# Designing a minibinder against the ribonuclease P protein component

The starting design is a 65-residue minibinder that is modelled with three β-strands lying against its target and its first helix and an acidic loop alongside. The target is the ribonuclease P protein component from the Nitrospinae/Tectomicrobia group. All structures and binding outcomes here are computed, not measured.

Target sequence: MRIRRGAEFALVLRKGRKRGNPLFTLHILRTEGAAVRLGVIASRGAGGAVQRNRAKRLLREAFRRLRPGLPPGLDMVAVAKRPLAEAGLSDVEGALRDALDRSGR

Starting binder: DEDLEELSEELRDFERDEDEDDNLAALIMKASDEAIEEFKRRLPGYNFYVYRDEDGEVILIAERK

Predicted starting complex, target first:
């Protein structure tokens, strides 16, 4: 499930908790609904067009793997960093899990 | 100028997927408020949303109207 509106992205960025790691920064906002959604930002700081598309794909796949175990009511925005496009999916999934565990405490 | 070209390129990089059309682009940059207003003036077919962090970095989100 993706965040699809610019205003929703902006809200998560402005009000969400920020958690950084070498691969990406994650903004996490608890919401009242049941949905668990991810938006991904990969700009030129994450690489060229191929790298940016790969980064988006890796984050979305890692999210898909974690989503069944997440509590309801989460909107998240991940801002990709340059190393992300060269990372393995397991590393991306681990970083995403770690960021969510810290936020959930 | 170069930032405008990068924004235009990012707006073209979106691909359709199984969900609805994805009309959003995002750009991370250092930009003054004046530069951001220039982007808005040059690209009137888009709504813009701005997040500025404590380091002065800007995430500019463009959404097709």
């Amino acid at each position: 499930m993706r965040i699809r509106r610019g205003a929703e992205f902006a809200l998560v960025l402005r009000k969400g908790r920020k958690r950084g790691n070498p691969l990406f920064t994650l903004h996490i906002l608890r919401t009242e609904g049941a949905a668990v959604r991810l938006g991904v930002i990969a700009s030129r700081g994450a690489g060229g067009a191929v790298q940016r598309n790969r980064a988006k794909r890796l984050l979305r796949e890692a999210f898909r793997r974690l989503r069944p175990g997440l509590p309801p009511g989460l909107d998240m925005v991940a801002v990709a960093k340059r190393p992300l496009a060269e990372a393995g999916l397991s590393d991306v999934e681990g970083a995403l899990r770690d960021a969510l565990d810290r936020s959930g405490r | 100028d170069e930032d405008l070209e990068e924004l235009s390129e990012e707006l073209r990089d979106f691909e359709r997927d199984e969900d609805e059309d994805d009309n959003l682009a995002a750009l991370i940059m250092k930009a003054s408020d004046e530069a951001i207003e220039e982007f808005k003036r040059r690209l009137p077919g888009y709504n813009f949303y701005v997040y500025r962090d404590e380091d002065g970095e800007v995430i500019l989100i463009a959404e097709r109207k």

On the binder's first strand, L24, A26 and I28 cover a surface that includes target F9, I41 and S43. Binder Y49, Y51, I59 and I61, on the other strands, lie along the target helix running from G6 to R14. Salt bridges ring this patch: binder D3 pairs with target R44, binder D17 and D22 with target R2, and binder E63 with target R5.

Each design is made from, and compared with, the best one so far, which I call the template. Mutations are always in the binder.

## The first helix and the interface rim

E6K/E18P is a better predicted binder than the starting design. Binder E6 rests against target R44, whereas K6 has no lasting contact, and position 18 has none before or after. Target R44 loses its salt bridge to binder D3 and engages the helix further along, pairing with binder E9 and D13 and packing against E10. The lysine may steer the arginine toward those acids, or the proline may stiffen the loop, but their effects cannot be separated. Both mutations enter the template.

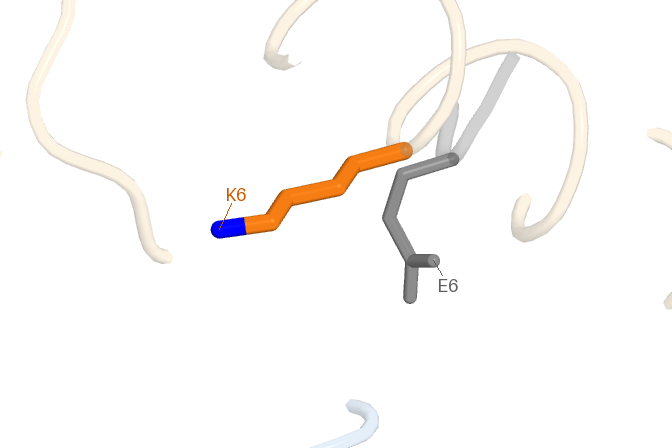
E6K, with the old binder laid onto the new pose, the old side chain gray and the new one orange; target residues are blue in close-ups, but none is near enough to draw here. In every panel, a dashed line is a polar contact in that particular model; a bond that most other predictions lack is treated as absent in the text.

D3E leaves the prediction about the same. Binder position 3 now has no steady partner, whichever acid it holds. A salt bridge appears between binder D19 and target R60 without evident benefit, and the template is unchanged.

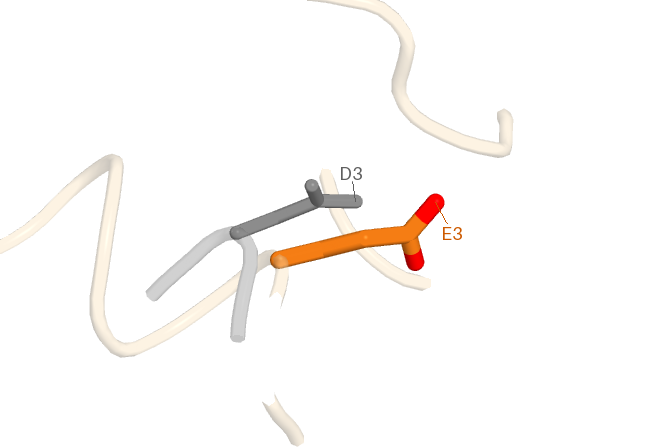
D3E, with no target residue close enough to show.

V50L/E54R also comes out level and is not kept. Binder V50 only grazes target R14, while L50 makes a backbone hydrogen bond to it. Reversing the charge at binder position 54 removes a salt bridge to target K18. The gain and loss may cancel, or neither may matter much.

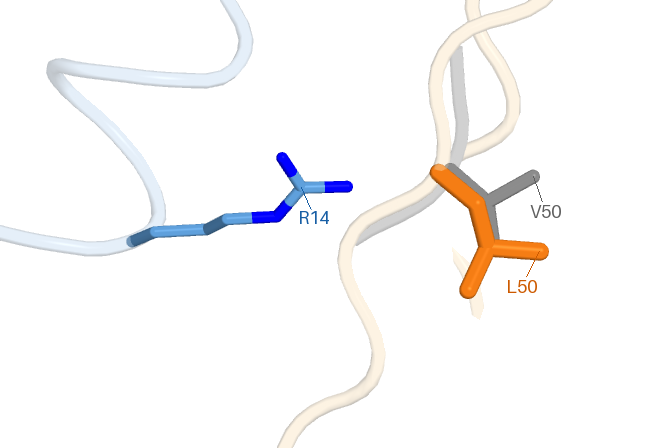
V50L beside target R14.

## The face of the sheet

E63H is expected to hurt badly. In the template, binder E63 on the third strand hydrogen-bonds to the backbone of target G6, and with histidine the binder cannot be placed reliably. Target G6 lies at the start of a helix, where exposed backbone NH groups favor a negative charge, so a mostly neutral histidine is probably a poor substitute.

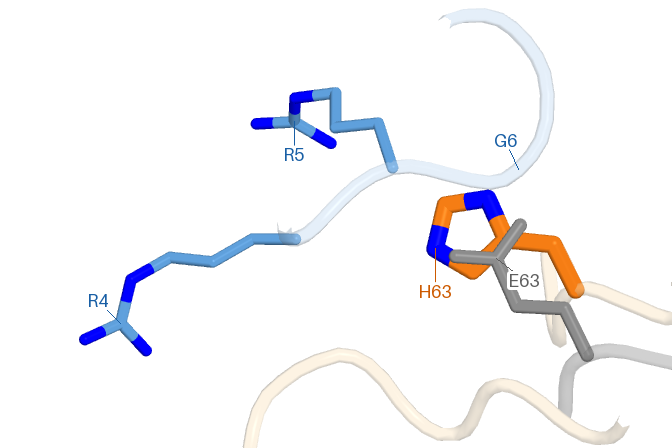
E63H with target R4, R5 and G6.

I61W is a poorer predicted binder. Binder I61, on the same strand, sits against target F9, and the mutant gives no dependable model of the complex. A likely reason is that the indole is too bulky for the space between sheet and helix.

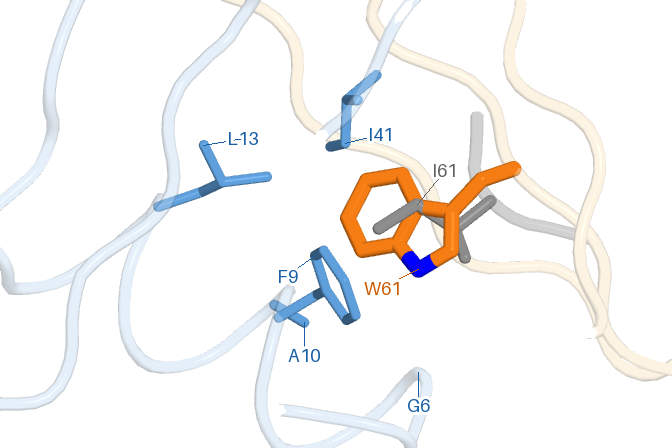
I61W among target G6, F9, A10, L13 and I41.

I28V makes little difference to the prediction. Both side chains touch target S43 from the binder's first strand. Valine is still nonpolar and β-branched, which suits a strand, so the extra carbon seems dispensable. The template keeps isoleucine.

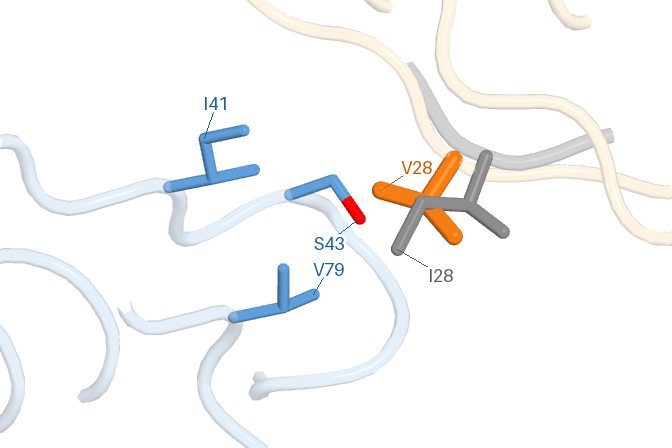
I28V near target I41, S43 and V79.

Y49M comes out behind in the prediction. Binder Y49, on the second strand, covers target G6 and A7, while the methionine version has no clear binding position. Such small residues leave a shallow surface on the target helix, which plausibly suits a flat ring better than a flexible chain.

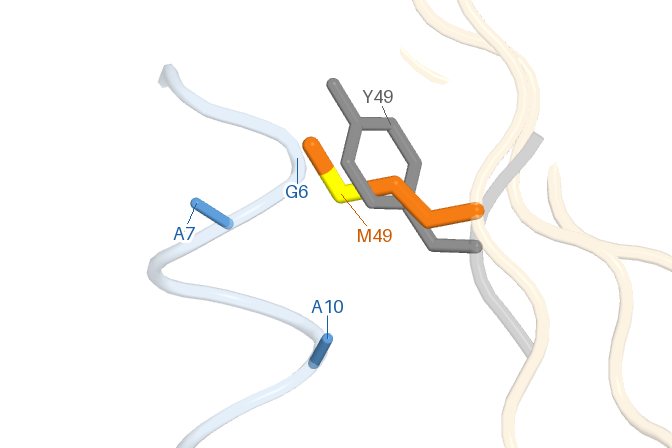
Y49M with target G6, A7 and A10.

L24I/Y51R is expected to hurt. Binder I24 keeps the leucine's contact with target F9 and adds target R4, R5 and G6, while binder I61 picks up target A10. Binder R51 still meets target L13 and R14 but loses the tyrosine's contact with target H27. Elsewhere, target R44 loses its packing with binder E10 and its salt bridge with binder D13, and binder D21 parts from target R2. Placing an arginine beside target R14 may be unfavorable, though either mutation could be responsible. Neither is kept.

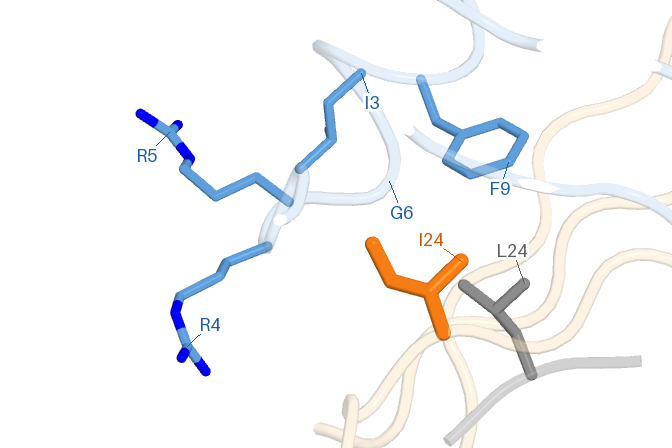
L24I alongside target I3, R4, R5, G6 and F9.

## The acidic stretch and the strands

D13E/L27R is a much poorer predicted binder. In the template, binder D13 pairs with target R44, and binder L27 just brushes target S43. The mutant's placement is too uncertain to read contacts from. The longer acid could misalign the salt bridge, or the arginine could disturb the binder's fold or repel this basic target.

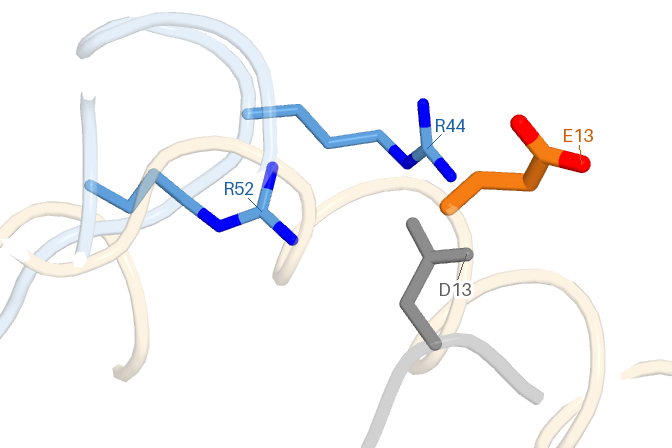
D13E with target R44 and R52, the variant laid onto the earlier design's pose.

E20D ties with the template in the prediction. Binder E20, in the acidic loop, has no regular partner, whereas D20 pairs with target R2 and R60, and binder D21 gains a salt bridge to target R4. Exposed ion pairs compete with water, which may be why these add so little. The template retains E20.

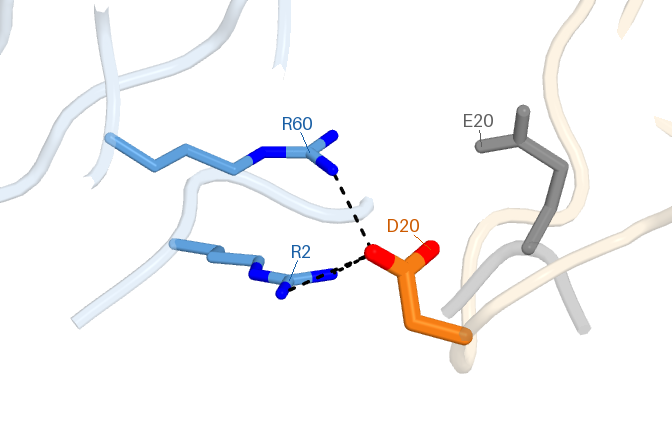
E20D with target R2 and R60, the old binder laid onto the new pose.

I59Q comes out far behind in the prediction. Binder I59, on the third strand, presses against target L13, and no convincing complex emerges with glutamine. The polar amide would presumably have to shed water in a greasy site that offers no hydrogen bonds in return.

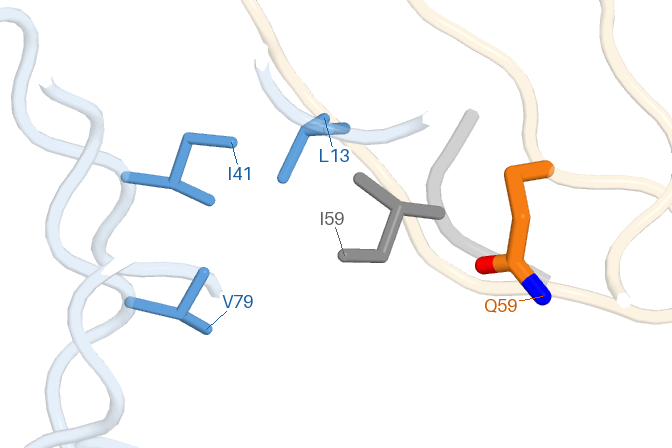
I59Q with target L13, I41 and V79.

L24V/A26E/I28Q is expected to hurt severely. These first-strand positions normally meet target F9, I41 and S43 respectively, and the triple mutant has no trustworthy pose. Adding a charge and an amide to a nonpolar face while shortening the leucine probably spoils the fit, but no single mutation can be blamed.

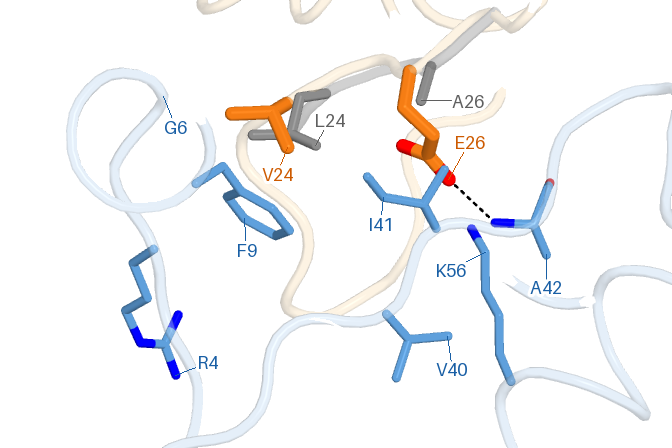
L24V and A26E, with target residues including F9, I41, A42 and K56.

E20R/D21W is a poorer predicted binder. Binder D21 forms salt bridges with target R2 and R60 and a backbone hydrogen bond to target R4. The tryptophan keeps none of these, and binder position 20 stays unengaged. A new pairing of binder D17 with target K56 does not make up the difference. The loop probably needs its negative charge beside these arginines, and both mutations erode it.

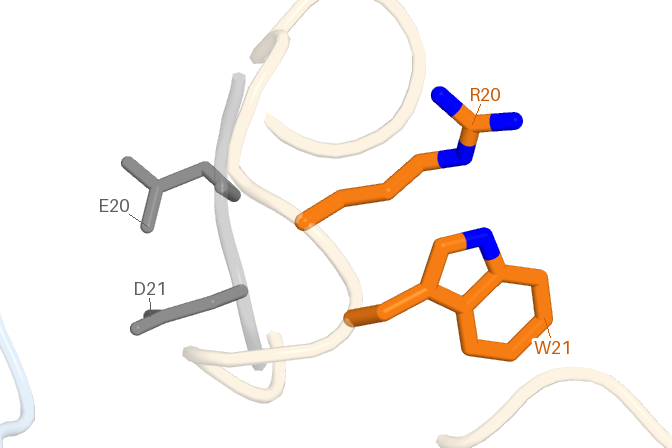
D21W and E20R, with the old binder laid onto the new pose and no target residue near enough to draw.

E20Q/I28W comes out behind in the prediction. Binder Q20, like the glutamate, makes no persistent contact, while binder W28 leans on target V79 instead of S43. Since valine is tolerated there, position 28 may prefer a compact side chain, although the lost loop charge could also contribute. The template still carries only E6K/E18P.

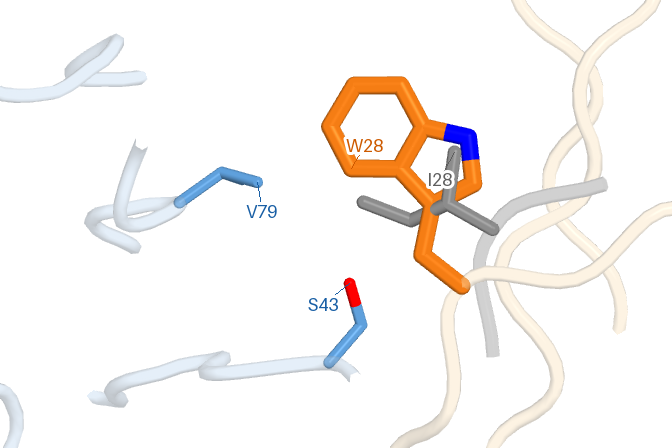
E20Q's companion mutation, I28W, with target S43 and V79.

## Around target R44 and the periphery

E10F is a better predicted binder. Binder E10, in the first helix, both packs against target R44 and forms a salt bridge with it, and phenylalanine keeps only the packing. Target R44 also gains packing from binder F14, a backbone hydrogen bond with binder D17 and a salt bridge with binder D19. Binder E9 lets go of that arginine, and binder A26 no longer packs against target I41. Aromatic rings sit well against arginine, so the ring may help settle it between the binder's helix and loop. E10F joins the template.

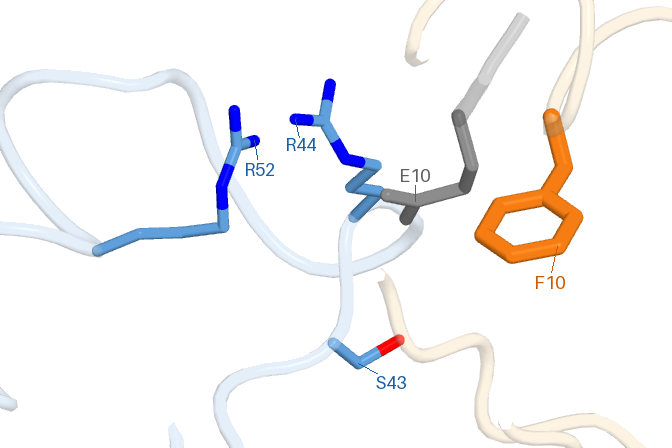
E10F with target S43, R44 and R52.

D3E/L43Y/A62V comes out ahead in the prediction, and all three mutations are kept. They lie in the binder's first helix, a loop and the third strand, and none touches the target steadily before or after, so the contacts do not explain the gain. D3E alone is neutral on an earlier template, which hints that L43Y or A62V contributes, perhaps through the binder's own fold.

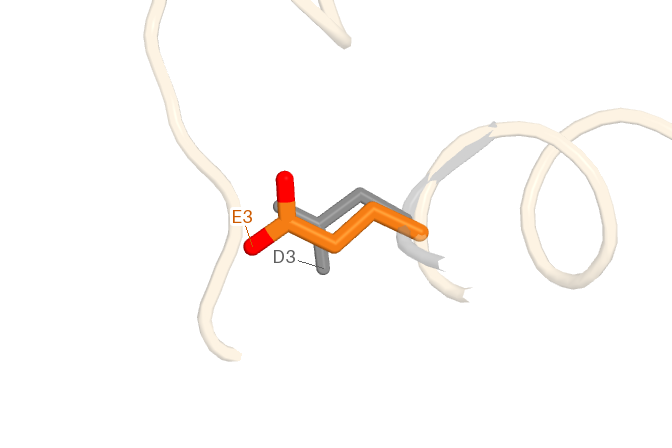
D3E in the triple mutant, with no target residue close enough to show.

## The whole interface

The best design overall carries D3E/E6K/E10F/E18P/L43Y/A62V. It is a far better predicted binder than the start, and its interface is modelled with confidence.

Final binder: DEELEKLSEFLRDFERDPDEDDNLAALIMKASDEAIEEFKRRYPGYNFYVYRDEDGEVILIVERK

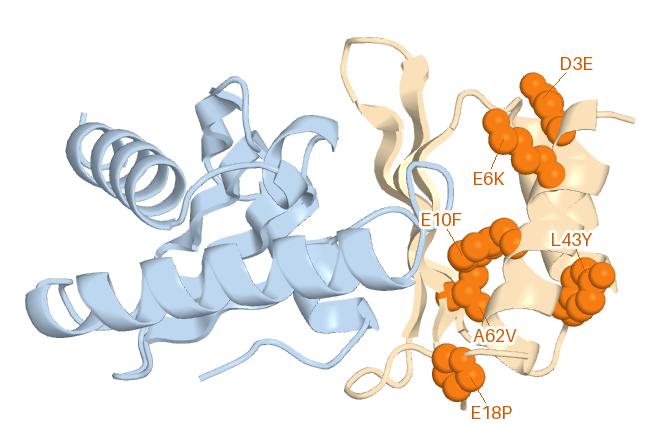
The final complex, with the target pale blue, the binder pale orange and side chains that differ from the start as orange spheres.

The predictions favor a largely nonpolar sheet face against the target's first helix. Binder I59 meets target L13, I41 and V79, binder L24 and I61 meet target F9, and binder Y49 and Y51 spread their rings along the helix. Single mutations give the clearest guidance: keep binder position 59 hydrophobic, 61 moderate in size, 49 aromatic, and 63 acidic for the backbone of target G6. Beside the target loop carrying S43 and R44, binder A26 and I28 make backbone hydrogen bonds, and valine serves about as well at 28.

Around that core, the predictions favor an aromatic ring at binder position 10, which surrounds target R44 together with binder D13, F14, D17 and D19. They also favor an acidic loop, with binder D19, D21 and D22 facing the basic patch of target R2, R52, K56 and R60. They argue against polar or oversized replacements for the sheet's aliphatic residues and, less directly, against stripping negative charge from the loop. Extra exposed salt bridges alone are not expected to help.